# Sizing up a nanobody against a putative integron gene cassette protein

The target, a bacterial putative integron gene cassette protein: MPKIVVTPVFPILESVISRFYGQGALSPTRKHDDIWLEIEQSYELPDLRKILLELQALQSLDDNDLLNLWSKNSAYDFQAPIDARNFFKFFTRWIHSAVHVA

The starting nanobody binder, numbered sequentially rather than by an antibody scheme: QVQLQESGGGLVQAGGSLRLSCAASGRTSSLIGMAWFRQTPGKEREFVAAIELSDGITLYADSVKGRLTISRGNAKNTVSLQMNVLKPDDTAVYYCAAYLWEDGDLSIYWGQGTQVTVSS

Backbone model:
């Protein structure tokens, strides 16, 4: 009998989300930019490159899959799937900039 | 503006091997990564593997680790997917994706797909 397997598709990124957006990590005064800077400062360049690669592959998923991945790993709720899409679009832009510093 | 050409699909017996290839052509100057996804009828597209083209960093879905290997191909802007110890569950259309950084944003291009059929 096949099991329903719920494995992390993007284990590094899902760990990042859990660490910085999970239970006990959120604060009413922290904005996304503050959190993204902290993420950038918490990982070495090779790991940031892996995060970027995961973000690129995640962007290939549809909006509902993005929302589901976010919701299972974070305590922060989006109102609609498009909000999760936009979050990941801008987060990808941030990580891309951090990896490809001019 | 970017075209992807997949090749190497076919019919193979369980336990066998296939090697898929994908070549990106056109406006590829900002190509940063490539990936393989697969899809069975009635299901959503499933991530398989990805590679960053400049440094070769790879990423794999858990279901394929140790059996499937993504690598940069011999030709520029080409990736391969070596598929070993194939199972009937690996039967799917395999799609190549290309990731480009255009105008400050990620652009995603898809190939037409190549069928892989694993018979028991």
């Amino acid at each position: 009998m096949p099991k329903i397997v719920v494995t992390p598709v993007f284990p590094i990124l899902e760990s990042v989300i859990s660490r910085f957006y999970g239970q006990g990590a959120l604060s009413p005064t922290r904005k996304h930019d503050d959190i993204w800077l902290e993420i950038e400062q918490s990982y070495e360049l090779p790991d940031l490159r892996k995060i970027l690669l995961e973000l690129q592959a995640l962007q290939s998923l549809d909006d509902n899959d993005l929302l589901n991945l976010w919701s299972k790993n974070s305590a922060y709720d989006f109102q609609a799937p498009i909000d999760a899409r936009n979050f990941f679009k801008f987060f990808t832009r941030w990580i891309h900039s951090a990896v490809h510093v001019a | 503006q970017v075209q992807l050409q997949e090749s190497g699909g076919g019919l193979v017996q369980a336990g066998g091997s296939l090697r898929l290839s994908c070549a990106a052509s056109g406006r590829t100057s900002s190509l940063i990564g490539m990936a393989w996804f697969r899809q069975t009828p009635g299901k959503e597209r499933e991530f398989v593997a990805a590679i960053e083209l400049s440094d070769g960093i790879t990423l794999y879905a858990d279901s394929v680790k140790g059996r499937l290997t993504i690598s940069r191909g011999n030709a520029k802007n080409t990736v391969s997917l070596q598929m070993n110890v194939l199972k009937p569950d690996d039967t799917a259309v395999y799609y190549c994706a290309a990731y480009l950084w255009e105008d400050g944003d990620l652009s995603i291009y898809w190939g037409q797909g190549t069928q892989v059929t694993v018979s028991s």

Every structure and every effect on binding here is a computed prediction, not a measurement.

## Trial 1: Y99F

Q: Is the Y99F variant predicted to bind less well than the starting design, our reference?

A: Yes, less well. In the binder's CDR3, Y99 rests against target Q56 and hydrogen-bonds to S60. Phenylalanine keeps Q56 and adds A57, but has no hydroxyl for that bond. Binder F47 and L59 also lose touch with target F10, so the hydroxyl may not be the whole story. The swap is dropped.

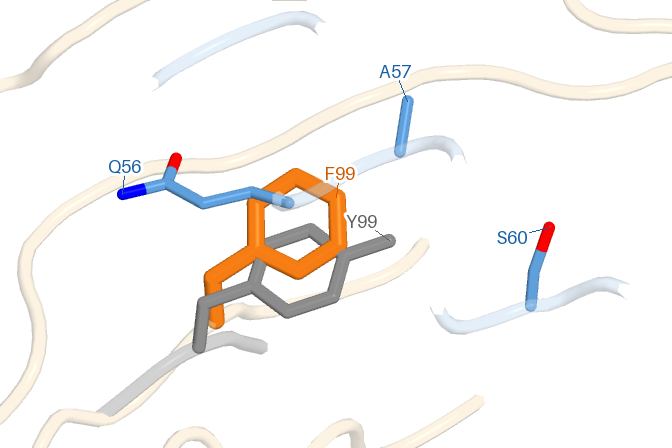
Y99F beside target Q56, A57 and S60, with the old side chain gray, the new one orange and the target's residues blue. These views use one predicted model apiece and draw its polar contacts as dashes; the text follows the consensus of the predictions, so the two can differ.

## Trial 2: I57M and Y99D

Q: What would you expect from I57M and Y99D together?

A: Expect much weaker binding, with no reliable placement on the target. In the reference, CDR2's I57 lies along target R49 and K50. Methionine is greasy too, but more flexible, while aspartate puts a small, charged group where a ring meets target Q56. Either could be responsible, and neither is kept.

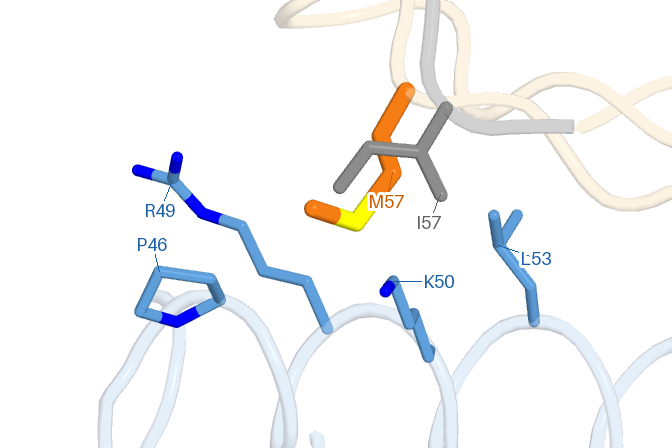
I57M with target P46, R49, K50 and L53.

## Trial 3: W101F

Q: Where do the predictions sort W101F: stronger binder, weaker binder, or no change?

A: Weaker binder. CDR3's W101 spreads across target T92, R93 and H96, and with phenylalanine the complex becomes uncertain. A single ring may be too small to cover this helical patch. Tryptophan stays.

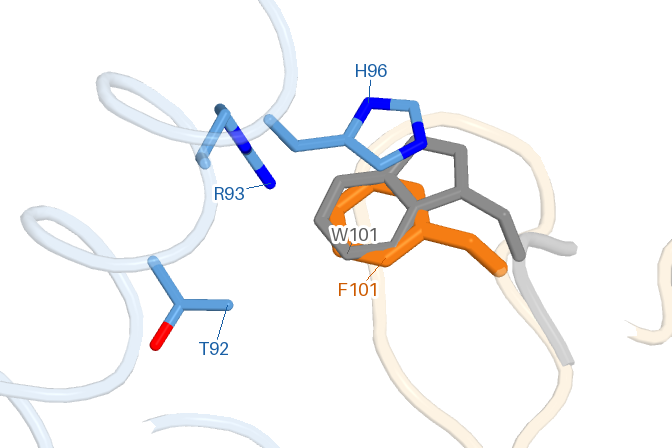
W101F with target T92, R93 and H96.

## Trial 4: G33L

Q: Does G33L impair predicted binding?

A: Yes, it does. CDR1's G33 only grazes target Q56, whereas leucine reaches L53, Q56 and A57. New contacts form elsewhere, including with target V6 and V9, but binder F37 and F47 lose target A57, and binder A50 loses target L53. The added bulk seems to displace existing packing, and glycine is retained.

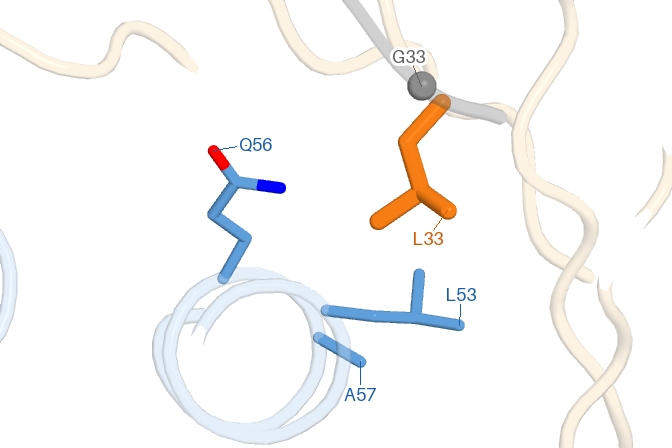
G33L with target L53, Q56 and A57.

## Trial 5: A50Y and D55T

Q: Are A50Y and D55T together predicted to be a help, a hindrance, or neither?

A: A major hindrance, leaving no dependable model of the complex. In the reference's CDR2, little A50 sits against target L53, and D55 forms a salt bridge with target R49. Tyrosine may crowd the first site, and threonine removes the charge from the second. Their effects can't be separated, and both are dropped.

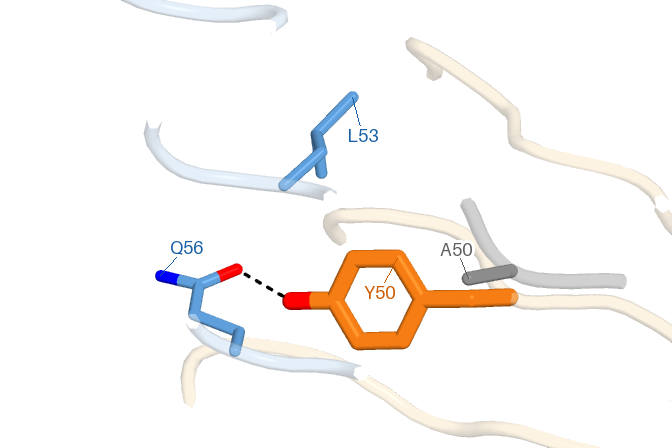
A50Y with target L53 and Q56.

## Trial 6: L59I

Q: Plainly, is L59I predicted to help or harm binding?

A: It helps. CDR2's L59 touches target F10, L53 and E54. Isoleucine keeps the last two and gives up F10, while binder W101 gains a hydrogen bond to target Q56. Branching closer to the backbone may let the binder settle better against that helix. The L59I design becomes the reference.

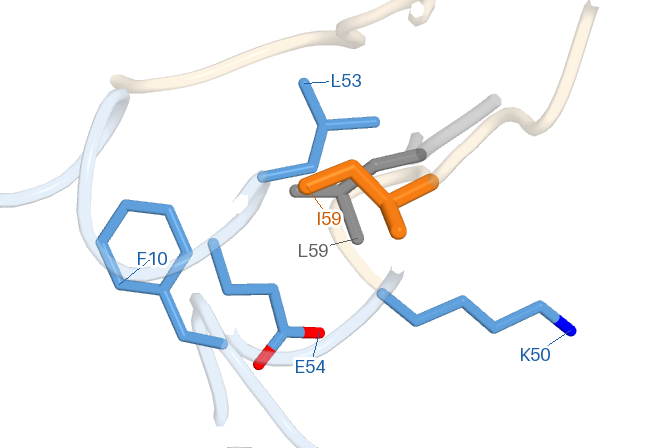
L59I with target F10, K50, L53 and E54.

## Trial 7: D105K

Q: Does the D105K variant bind less well than the reference in the model?

A: Yes, far less well. CDR3's D105 makes a salt bridge with target R93, and with lysine no convincing bound arrangement emerges. The likely reason is that attraction turns to repulsion beside target R93 and K89, both positively charged. Aspartate stays.

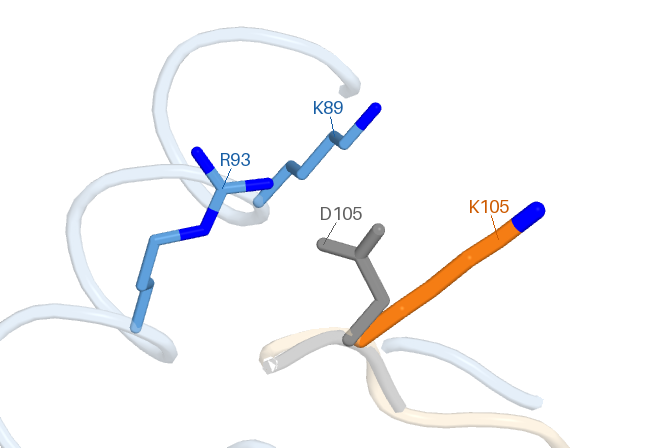
D105K laid onto the earlier design's pose, with target K89 and R93.

## Trial 8: G104L

Q: What would you expect if G104L were applied to the reference?

A: Expect weaker binding. CDR3's G104 has only a faint contact with target R93, while leucine presses against it and makes a backbone hydrogen bond to it. Those gains don't explain the result. Perhaps the loop needs glycine's backbone freedom. The swap is set aside.

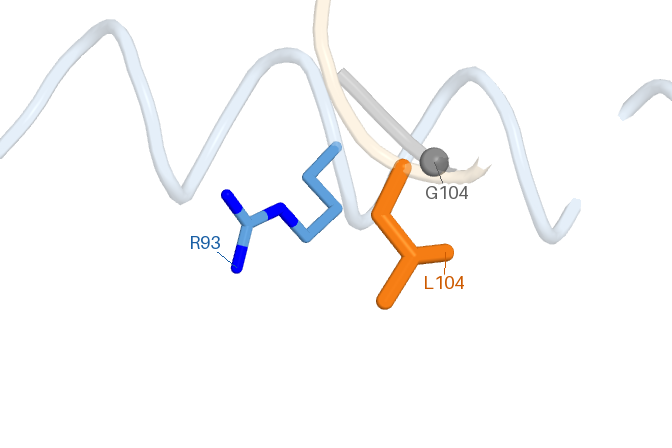
G104L with target R93.

## Trial 9: I57S and W101G

Q: Which predicted bin takes I57S with W101G: stronger, weaker, or unchanged?

A: Much weaker, with no trustworthy position for the binder. Serine shrinks the side chain lying along target R49 and K50. Glycine removes the rings that cover target T92, R93 and H96, along with the hydrogen bond to Q56. This trial can't apportion the loss, and neither swap is kept.

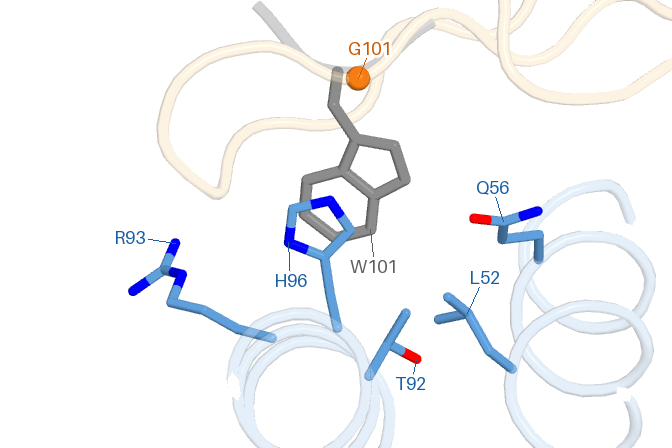
W101G laid onto the earlier design's pose, with target L52, Q56, T92, R93 and H96.

## Trial 10: Y99F

Q: With I59 now in the binder, is Y99F predicted to impair binding?

A: No, it improves binding. The hydrogen bond to target S60 goes again, but this time the ring reaches target L53 as well as Q56 and A57, and no contacts are lost elsewhere. The only sequence difference from trial 1 is L59I, which may position the binder so that extra hydrophobic packing outweighs the hydroxyl. A swap's value can depend on the rest of the design. Y99F joins L59I in the reference.

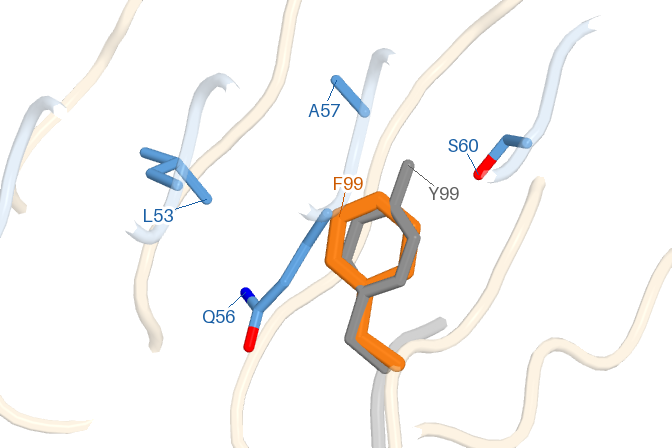
Y99F with target L53, Q56, A57 and S60.

## Trial 11: I32T and I57L

Q: What is the computed verdict on I32T with I57L: help, hindrance, or neither?

A: A help. CDR1's position 32 just brushes target Q56 as either isoleucine or threonine. Leucine at 57 still lies along target R49 and K50, whose long carbon stems can suit a greasy neighbor. Binder F99 loses target A57. These contacts don't account for the gain, and neither swap can claim it alone. Both enter the reference.

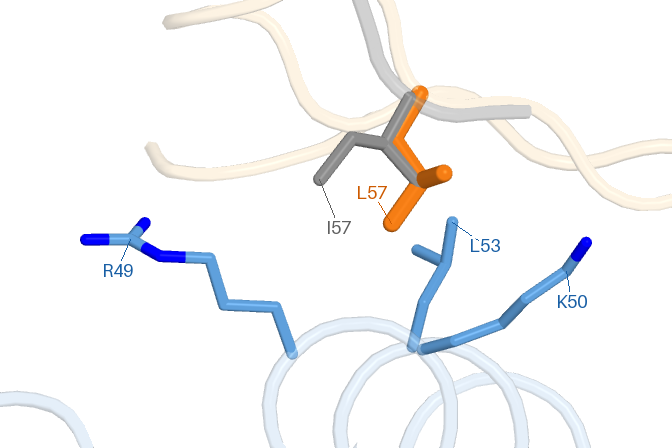
I57L with target R49, K50 and L53.

## Trial 12: W101G

Q: Does the model say W101G by itself helps or harms binding?

A: It harms it badly, and the binder's placement becomes unreliable. Binder W101 both hydrogen-bonds to and leans on target Q56, while also covering T92, R93 and H96. Glycine offers no side chain for any of this. Together with W101F, the result suggests that tryptophan is an anchor, and it stays.

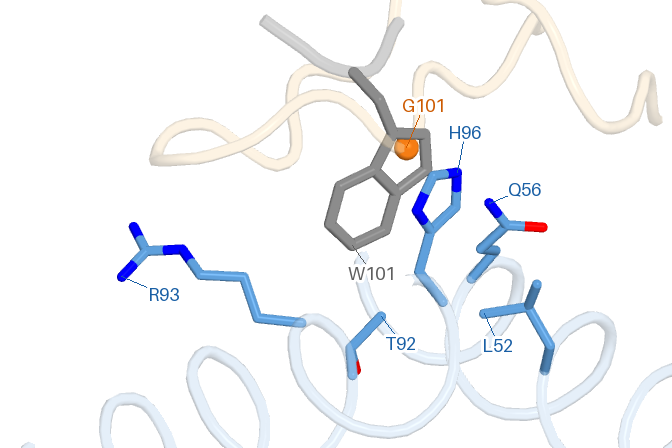
W101G with target L52, Q56, T92, R93 and H96.

## Trial 13: F99I and W101Q

Q: Is the variant with F99I and W101Q predicted to bind less well than the reference?

A: Yes, far less well, with no clear bound arrangement. Both CDR3 aromatics go at once: F99 from target L53 and Q56, and W101 from target Q56, T92, R93 and H96. Glutamine can hydrogen-bond but lacks tryptophan's broad face. Losing W101 might be enough, so isoleucine can't be judged separately. Both swaps are dropped.

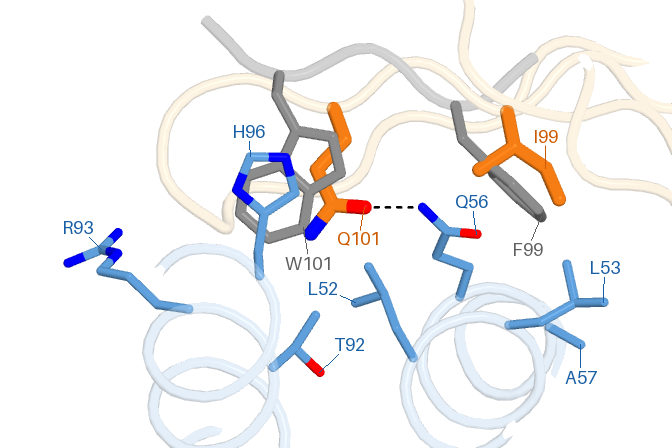
W101Q and F99I with target L52, L53, Q56, A57, T92, R93 and H96.

## Trial 14: F99M

Q: What would you expect from F99M?

A: Expect much weaker binding. Binder F99 contacts target L53 and Q56, but methionine keeps only Q56, and framework D62 loses target T7. Being hydrophobic is apparently not enough here, and a rigid, flat ring probably fills the space better than a flexible chain. Phenylalanine stays.

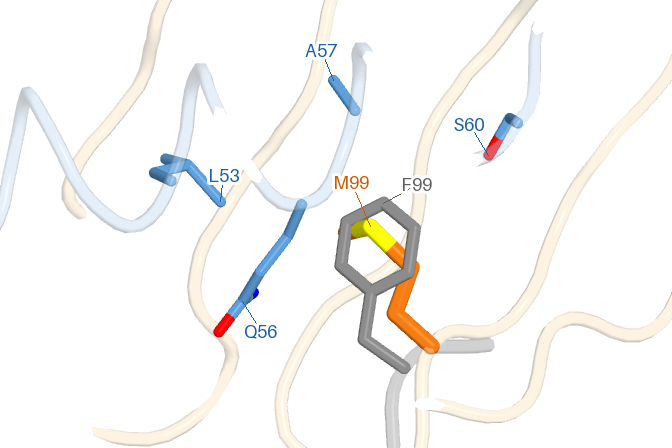
F99M with target L53, Q56, A57 and S60.

## Trial 15: I51L

Q: Sort I51L by its prediction: stronger binder, weaker binder, or no change?

A: Essentially no change. Isoleucine and leucine at this CDR2 position both make only glancing contact with target L53, so reshaping the side chain probably matters little to the interface. The reference keeps I51.

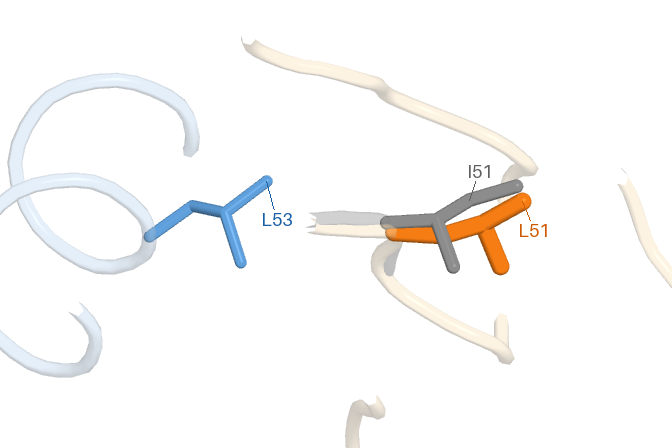
I51L with target L53.

## Trial 16: I59N

Q: Does I59N impair binding in the model?

A: Yes, severely. Like binder I59, asparagine contacts target L53 and E54, and it adds hydrogen bonds to E54 and the backbone of K50. However, binder F99 trades target L53 for A57, and binder W101 loses target R93. The new bonds may not repay the cost of burying a polar group and disturbing both aromatics. Isoleucine stays.

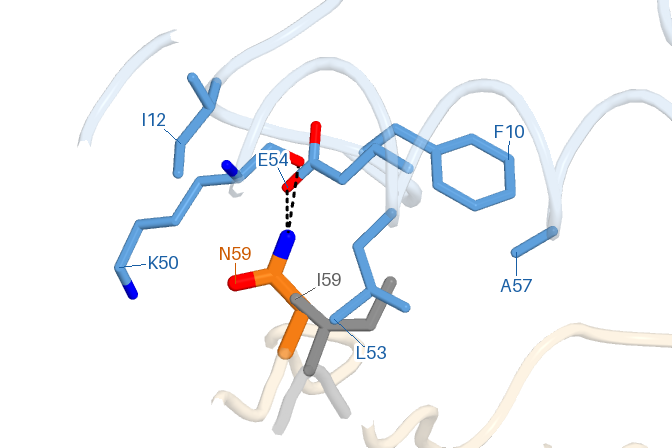
I59N with target F10, I12, K50, L53, E54 and A57.

## The best design

The best design comes from trial 11 and carries I32T, I57L, L59I and Y99F. It is predicted to bind far better than the start, with a confidently modelled interface.

Its sequence: QVQLQESGGGLVQAGGSLRLSCAASGRTSSLTGMAWFRQTPGKEREFVAAIELSDGLTIYADSVKGRLTISRGNAKNTVSLQMNVLKPDDTAVYYCAAFLWEDGDLSIYWGQGTQVTVSS

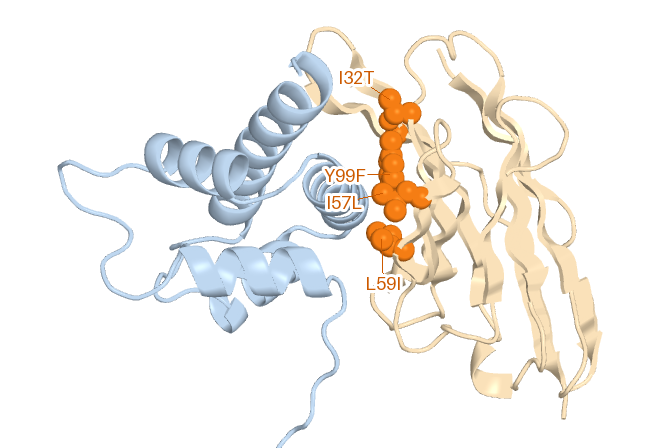
The whole final complex, with the target pale blue, the binder pale orange and the side chains that differ from the start as orange spheres.

## What this target wants

The predictions favor close, largely hydrophobic packing along the target's helix from R49 to S60. On the binder, that means leucine or isoleucine at 57, isoleucine at 59 and, once I59 is present, phenylalanine at 99. Binder F37, F47, A50, L106, I108 and W110 also line this helix in the model, though none was changed on its own.

At the target's T92, R93 and H96 patch, they favor tryptophan at binder position 101, which also reaches target Q56, and an acidic side chain at 105 to pair with target R93.

They disfavor shrinking W101, a positive charge at 105, methionine at 99, asparagine at 59, and leucine in place of the binder's glycines at 33 and 104. Those last three swaps all add contacts at their own positions yet lower predicted binding, so the whole interface is a better guide than any single new contact.